# Side chains at a minibinder's interface with Arp2/3 complex subunit 5

A histidine sits amid the leucines and aromatic rings of a mostly helical site on actin-related protein 2/3 complex subunit 5, offering a hydrogen bond among greasy neighbours. This protein is the target of a 64-residue minibinder. All structures and binding effects described here are predicted by computation, and none is measured at the bench.

Target sequence: PSLSPYRQGSSREPAPGPVEARGDMLRAFHAALRNSPVNTKNQAVKERAQGVVLKVLTNFKSSEIEQAVQSLDRNGVDLLMKYIYKGFEKPTENSSAVLLQWHEKALAVGGLGSIIRVLTARKTV

Starting binder sequence: PFSFYDQFSRAELIRKRRRWEIILRYVEDYIRNNPLSDEEKRTLIILARKYKYFIREIRRRLYQ

A model of the two together, with the target as the first chain:
Amino acid sequence: PSLSPYRQGSSREPAPGPVEARGDMLRAFHAALRNSPVNTKNQAVKERAQGVVLKVLTNFKSSEIEQAVQSLDRNGVDLLMKYIYKGFEKPTENSSAVLLQWHEKALAVGGLGSIIRVLTARKTV
Amino acid sequence: PFSFYDQFSRAELIRKRRRWEIILRYVEDYIRNNPLSDEEKRTLIILARKYKYFIREIRRRLYQ
Repeated sequence: PSLSPYRQGSSREPAPGPVEARGDMLRAFHAALRNSPVNTKNQAVKERAQGVVLKVLTNFKSSEIEQAVQSLDRNGVDLLMKYIYKGFEKPTENSSAVLLQWHEKALAVGGLGSIIRVLTARKTV
Repeated sequence: PFSFYDQFSRAELIRKRRRWEIILRYVEDYIRNNPLSDEEKRTLIILARKYKYFIREIRRRLYQ
């Protein structure tokens, strides 16, 4: 099942149990992007957020990535691209292959202009 | 090694290589033709190097 493309809906969920469902993965994906700390200078917070995003991206099967990217609005695609570029600069074990898969799908949706838009944006992740 | 491209057929790899080459040229042309801050230029150069790496990984599979 797909999640709504909107960030609407107040969902202050109780602490979730261990979750393996695809719907919960897509919800986690949207939440990680929605909660991106673009307005802080606190590097520890930004690094933690980067780690959360990378973990979420890693949990998707390759076949699921396109649908997940297509569920994002333009701001979401831009945020995803910011995390991808940050990950290319500071690669971790096995992260480049994961980020490459996401980059290809995100670029197909966002177009070539998204590269420049993201790299010249003032707000950073 | 870098296993991501192992999952694709030869035809898919050729298409992916061509797409990456177009993207790389776009970035390189942008660097050449636009005024950029030192930070922006550095960031785009780093990205271009990553694209070149990915193209090389595809080429290794096509020529094995």

The binder's opening loop rests on target Ala97, Leu100 and Gln101. Its first helix runs from target Glu104 to Ile116, and its second covers target Tyr85, Phe88, Leu119 and the histidine, His103. Each candidate is made from the parent, the best design so far, and is compared with it.

## 1. Lys16Tyr, Arg19Lys, Tyr30Glu, Glu40Asp

Together, Lys16Tyr, Arg19Lys, Tyr30Glu and Glu40Asp give a large predicted loss. In the parent's first helix, Lys16 forms a salt bridge with target Glu104 and Tyr30 rests on target Ile116, while the other edited residues only graze the target. Removing the bridge and putting a charge beside isoleucine could both hurt, but the candidate has no reliable pose to show it.

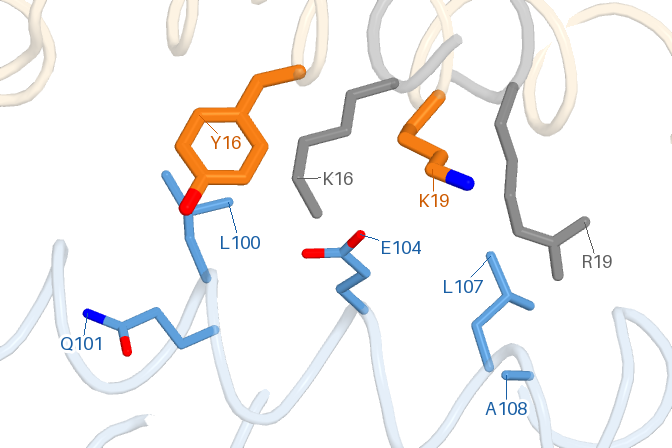
Arg19Lys and Lys16Tyr, with old side chains gray, new ones orange, and target Leu100, Gln101, Glu104, Leu107 and Ala108 blue. Dashes in these pictures mark polar contacts in a single prediction; the text counts only contacts that most of the models share.

## 2. Phe54His

Phe54His brings a predicted loss. Phe54, in the binder's second helix, lies against target Phe88 and Leu100. The new ring's placement is uncertain, but histidine is smaller and more polar, which probably suits these hydrophobic partners less well.

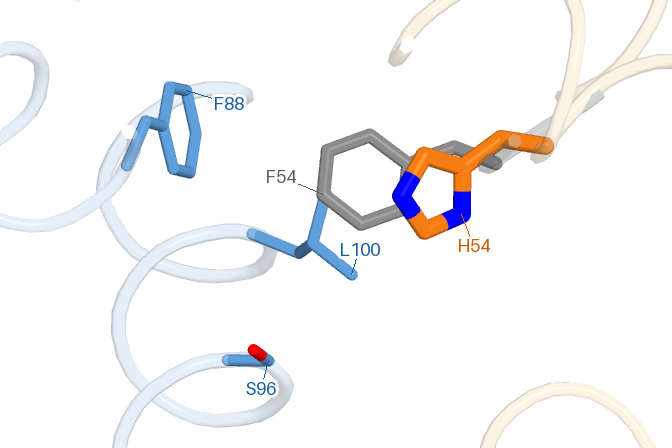
Phe54His beside target Phe88, Ser96 and Leu100.

## 3. Phe2Val, Glu40Arg, Leu47Gly, Phe54Leu

A predicted loss follows Phe2Val, Glu40Arg, Leu47Gly and Phe54Leu. The parent's Phe2 covers target Ala97 and Leu100, Leu47 meets target Tyr85 and Phe88, and Phe54 spans target Phe88 and Leu100. All three shrink, and the charge reverses at binder position 40. Reduced hydrophobic contact is a plausible cause, though no dependable model confirms it.

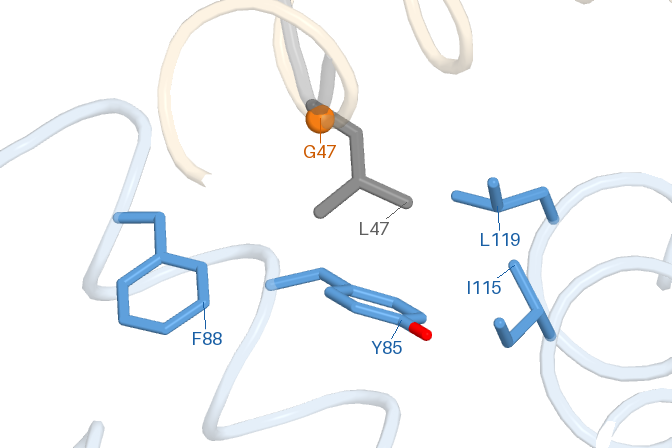
Leu47Gly overlaid on the parent's pose, with target Tyr85, Phe88, Ile115 and Leu119.

## 4. Tyr51Gln

Tyr51Gln alone produces a large predicted loss. From the binder's second helix, Tyr51 both leans on target His103 and hydrogen-bonds to it. Glutamine's contacts are unresolved. It can form hydrogen bonds too, but presumably lacks the reach and broad ring needed to do both jobs.

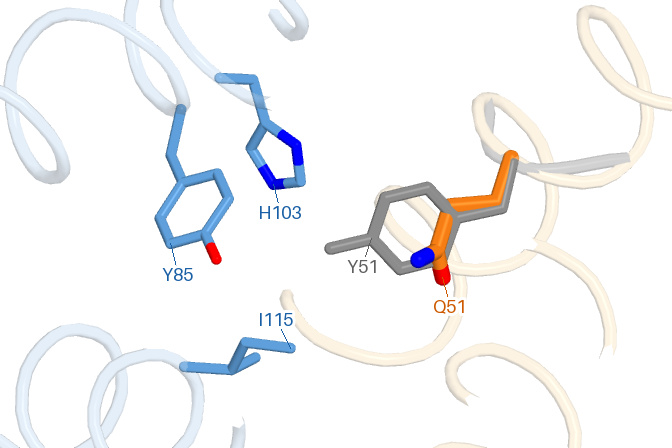
Tyr51Gln on the parent's pose, near target Tyr85, His103 and Ile115.

## 5. Lys16His, Trp20Phe, Glu40Gln, Leu47Ile

The candidate with Lys16His, Trp20Phe, Glu40Gln and Leu47Ile shows a predicted loss. Histidine, mostly neutral, is unlikely to keep Lys16's salt bridge to target Glu104. The binder's Trp20, lying across target Leu100, His103 and Glu104, also gets smaller, and Leu47 changes shape. With no trustworthy pose, these effects cannot be separated.

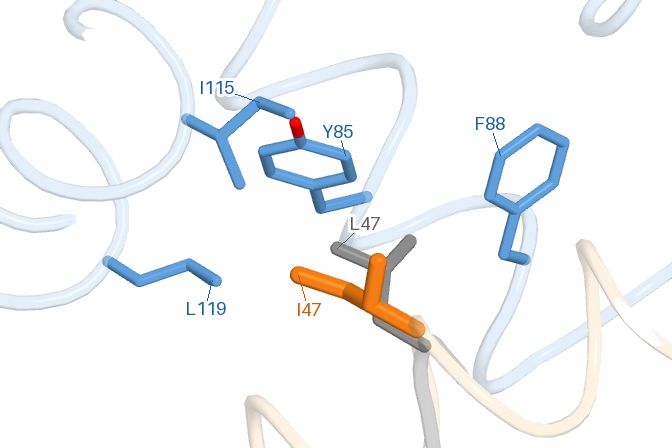
Leu47Ile on the parent's pose, facing target Tyr85, Phe88, Ile115 and Leu119.

## 6. Tyr26Glu

With Tyr26Glu, the result is a predicted loss. Tyr26 in the binder's first helix covers target Leu112 and Ile116. Where the glutamate settles is unclear, but a carboxylate is costly to remove from water and probably a poor substitute for a ring against these nonpolar residues.

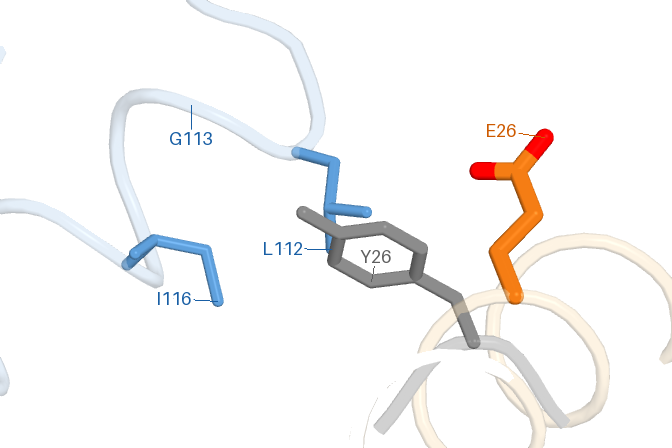
Tyr26Glu with target Leu112, Gly113 and Ile116.

## 7. Val27Phe

Val27Phe leads to a predicted loss. The parent's compact Val27, also in the first helix, sits against target Ile115. Phenylalanine keeps the hydrophobic character, so excess bulk is the likelier problem, although the new complex is too uncertain to reveal a clash.

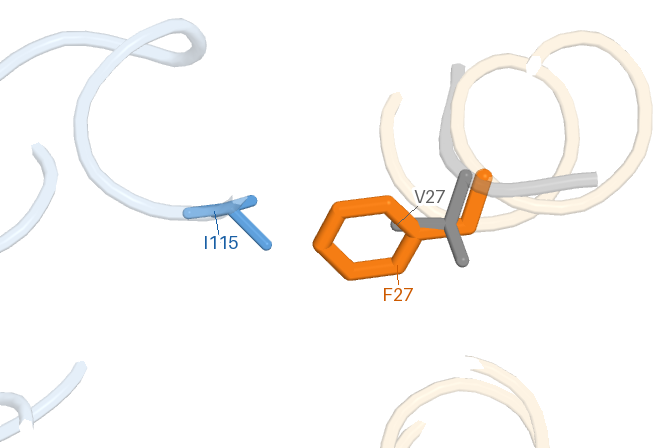
Val27Phe superimposed on the parent's pose beside target Ile115.

## 8. Phe4Ser, Tyr5Trp, Leu44Ala, Leu47Ile

Combining Phe4Ser, Tyr5Trp, Leu44Ala and Leu47Ile yields a large predicted loss. In the parent, loop residues Phe4 and Tyr5 gather around target Leu100, and Leu44 meets target Leu119. Serine and alanine may leave these surfaces uncovered, but the candidate cannot be placed reliably and no edit is isolated.

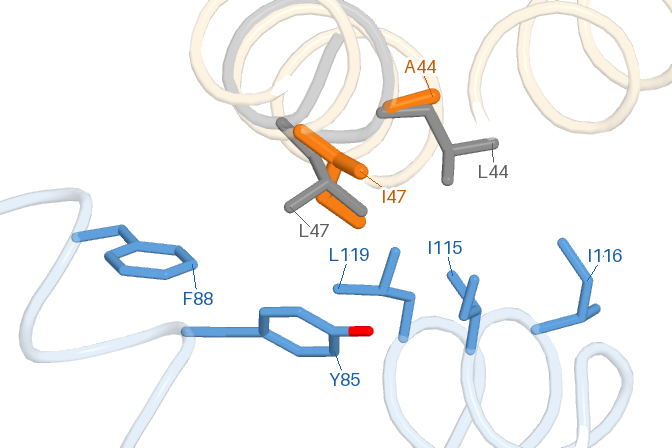
Leu47Ile and Leu44Ala on the parent's pose, with target Tyr85, Phe88, Ile115, Ile116 and Leu119.

## 9. Phe2Trp

Phe2Trp registers a predicted loss, so the starting design remains the parent. Phe2 lies in the binder's loop against target Ala97 and Leu100. Tryptophan has no well-defined placement, and its larger ring may fit that spot less neatly.

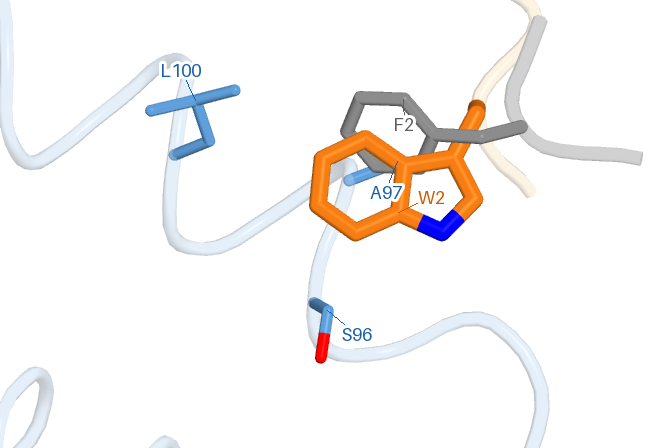
Phe2Trp on the parent's pose, next to target Ser96, Ala97 and Leu100.

## 10. Gln7Asp, Tyr30Leu, Lys41Arg, Tyr53Leu

Together, Gln7Asp, Tyr30Leu, Lys41Arg and Tyr53Leu give a large predicted gain, and all four carry forward. Where Tyr30 rests on target Ile116, Leu30 only brushes target Ile115 and Ile116. Asp7 gives up a faint contact with target Ser62, and binder positions 41 and 53 have no lasting target contact before or after.

Elsewhere, binder Tyr26 now reaches target Ile115, and binder Thr43 reaches target Tyr85. The helices may be seating better, but the edited residues' own contacts do not explain the gain, and none can take the credit alone.

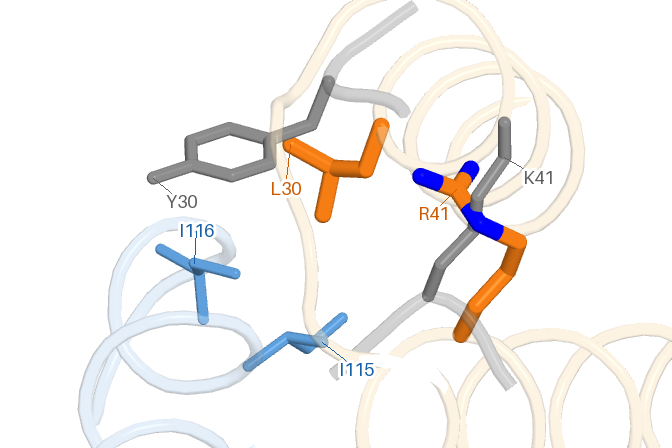
Tyr30Leu and Lys41Arg, with target Ile115 and Ile116.

## 11. Arg19His

Arg19His causes a large predicted loss against the new parent. Arg19, in the binder's first helix, only skims target Glu104, and the candidate's pose is unresolved, so contacts do not account for the size of the effect. A long, positive side chain near that glutamate may matter.

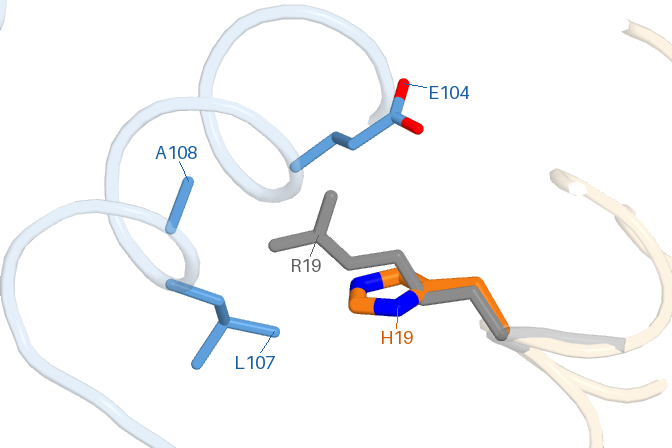
Arg19His on the parent's pose, near target Glu104, Leu107 and Ala108.

## 12. Ile23Trp, Glu40Leu, Arg42Tyr, Lys50Ile

A large predicted loss accompanies Ile23Trp, Glu40Leu, Arg42Tyr and Lys50Ile. The parent's Ile23 fits against target Leu107 and Leu112, and Glu40 against target Leu119. Its Arg42 forms a salt bridge with target Glu89, and Lys50 hydrogen-bonds to target Ser96. Losing these polar links or crowding position 23 could be responsible, but there is no firm pose to check.

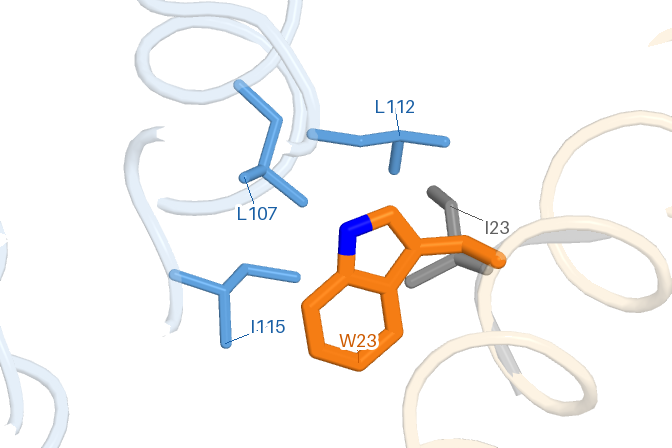
Ile23Trp on the parent's pose, among target Leu107, Leu112 and Ile115.

## 13. Tyr5Arg

For Tyr5Arg, the predicted loss is large. Tyr5 in the binder's loop lays its ring on target Leu100. Arginine's position is undetermined, but a flexible, charged chain probably covers that leucine poorly.

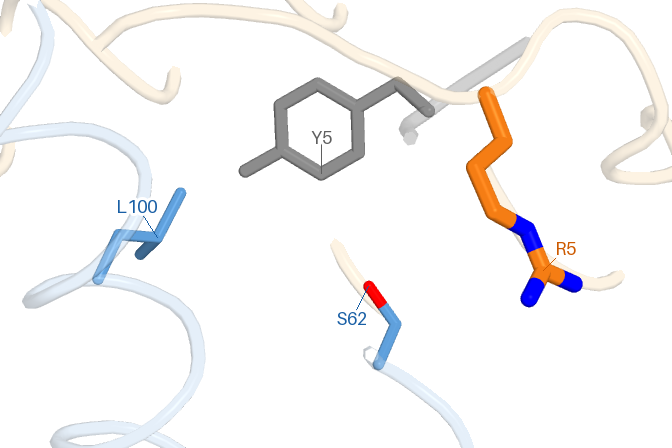
Tyr5Arg overlaid on the parent's pose, with target Ser62 and Leu100.

## 14. Trp20Tyr, Leu30Tyr, Thr43Glu, Leu44Ala

Trp20Tyr, Leu30Tyr, Thr43Glu and Leu44Ala add up to a large predicted loss. The parent's Thr43 and Leu44 share target Leu119, so adding a charge and trimming a leucine may spoil that patch. The candidate also shrinks the ring facing target His103 and restores the starting tyrosine at position 30. It has no dependable pose, and the cause stays open.

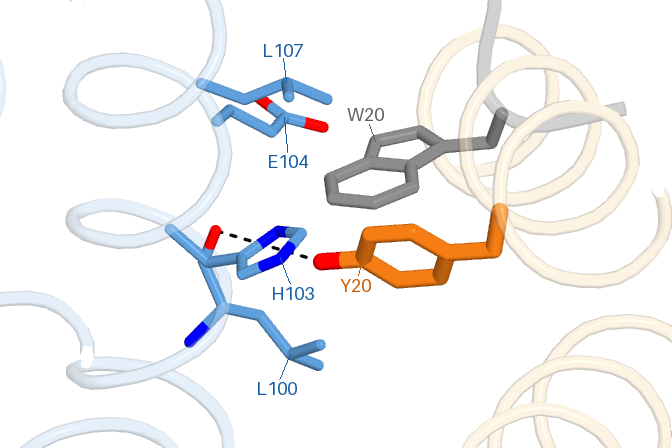
Trp20Tyr with target Leu100, His103, Glu104 and Leu107.

## 15. Phe2Leu

Phe2Leu results in a large predicted loss. Phe2 covers target Ala97 and Leu100, whereas Leu2 keeps no stable hold on the target, and binder Trp20 also parts from target Leu107. Since tryptophan fares poorly here too, the loop seems to prefer phenylalanine's particular size and shape.

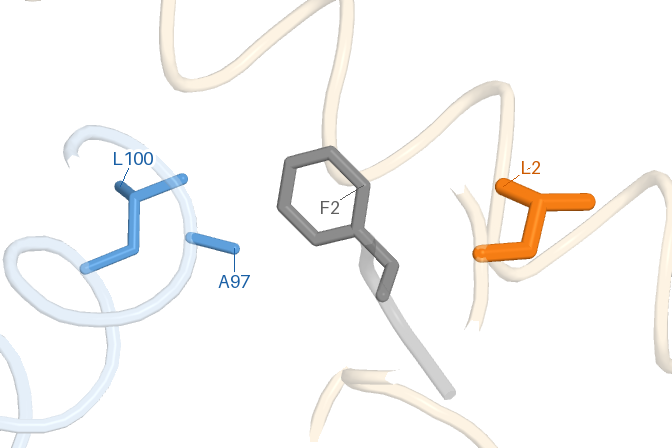
Phe2Leu beside target Ala97 and Leu100.

## 16. Ile22Glu

Ile22Glu brings a predicted gain and becomes part of the parent. Both the old and new side chains, on the binder's first helix, merely graze target Leu112, so contacts offer no explanation. Glutamate may suit a position at the edge of the interface, on a helix rich in arginine.

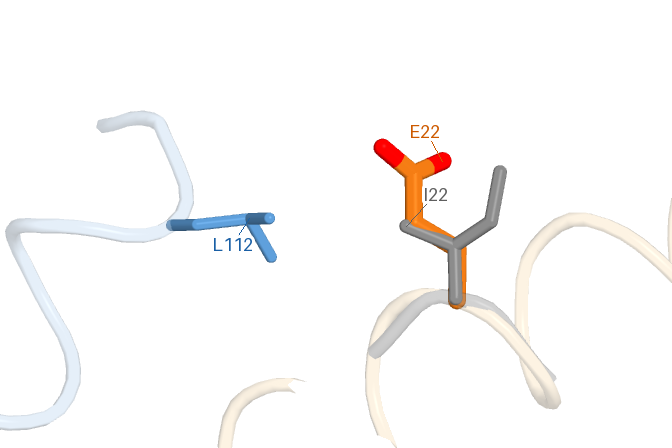
Ile22Glu next to target Leu112.

## 17. Lys16Asn

Lys16Asn produces a large predicted loss. The parent's Lys16 pairs with target Glu104, and short, neutral asparagine cannot form that salt bridge. Although its pose is uncertain, this single edit suggests the charge matters, consistent with the mixed candidates carrying tyrosine or histidine here.

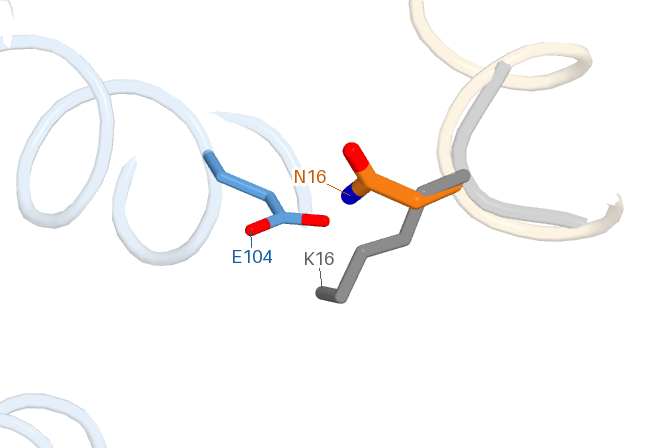
Lys16Asn on the parent's pose, opposite target Glu104.

## 18. Leu47Arg

The outcome of Leu47Arg is a large predicted loss. Leu47, in the binder's second helix, nestles against target Tyr85 and Phe88. No reliable pose emerges, but arginine would probably bury a charge there. Glycine and isoleucine at this position also accompany losses, though only alongside other edits.

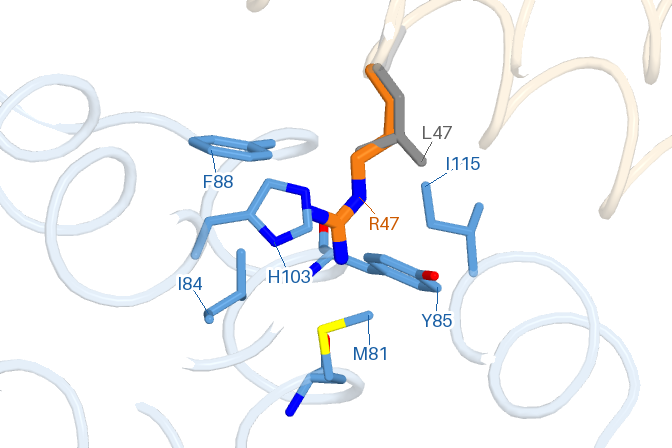
Leu47Arg on the parent's pose, with target Met81, Ile84, Tyr85, Phe88, His103 and Ile115.

## 19. Trp20Arg

Trp20Arg yields a predicted gain and is kept. In the binder's first helix, Trp20 spreads over target Leu100, His103, Glu104 and Leu107. Arg20 still lies on target Leu100, while adding a hydrogen bond to target Gln101 and a salt bridge with target Glu104. Its hydrocarbon stem and charged tip appear to suit this border between nonpolar and acidic surface.

Other contacts shift as well. Binder Phe4 picks up target Ser62 and Val98, and binder Phe8 also meets target Ser62. Meanwhile, binder Ile23 leaves target Leu112, binder Tyr26 loses its hydrogen bond to that residue's backbone, and binder Val27 leaves target Ile115.

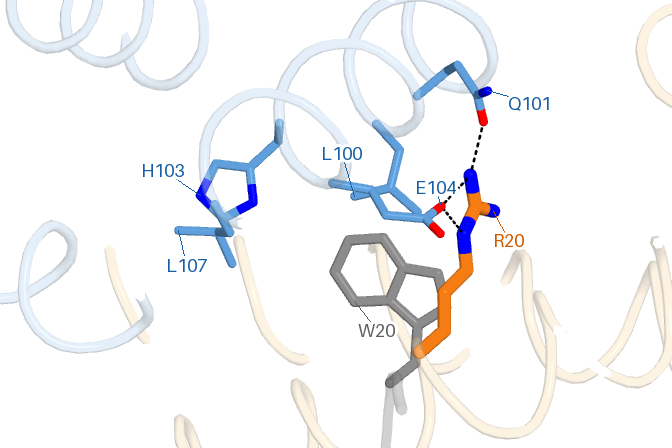
Trp20Arg with target Leu100, Gln101, His103, Glu104 and Leu107.

## The resulting design and the target's preferences

Candidate 19 is the best overall, with a confidently modelled interface and a large predicted gain over the start. It carries Gln7Asp, Trp20Arg, Ile22Glu, Tyr30Leu, Lys41Arg and Tyr53Leu.

Final binder sequence: PFSFYDDFSRAELIRKRRRREEILRYVEDLIRNNPLSDEERRTLIILARKYKLFIREIRRRLYQ

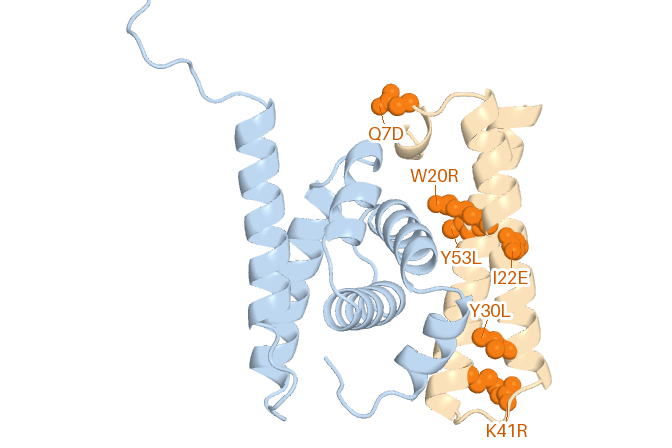
The whole final complex, with the target pale blue, the binder pale orange and side chains that differ from the start as orange spheres.

Around target Glu104, the predictions favor long, positive side chains: lysine at binder position 16 and arginine at 19 and 20. At target His103 they favor binder Tyr51, which supplies both a ring and a hydrogen bond. Binder Arg42 and Lys50 add polar links to target Glu89 and Ser96, and binder Thr43 and Leu44 cover target Leu119, though none of these four is tested alone.

The nonpolar surfaces are best served, in these models, by hydrophobic side chains of matching size: binder Leu47 and Phe54 along target Tyr85, Phe88 and Leu100, and binder Tyr26 on target Leu112 and Ile115. Single edits in earlier parents also favor keeping the binder's aromatic Phe2 and Tyr5 and compact Val27, although they are not among the final design's main contacts.

The predictions argue against charge at binder positions 5, 26 and 47, extra bulk at 2 and 27, smaller polar replacements at 51 and 54, and removing the positive charges that face target Glu104.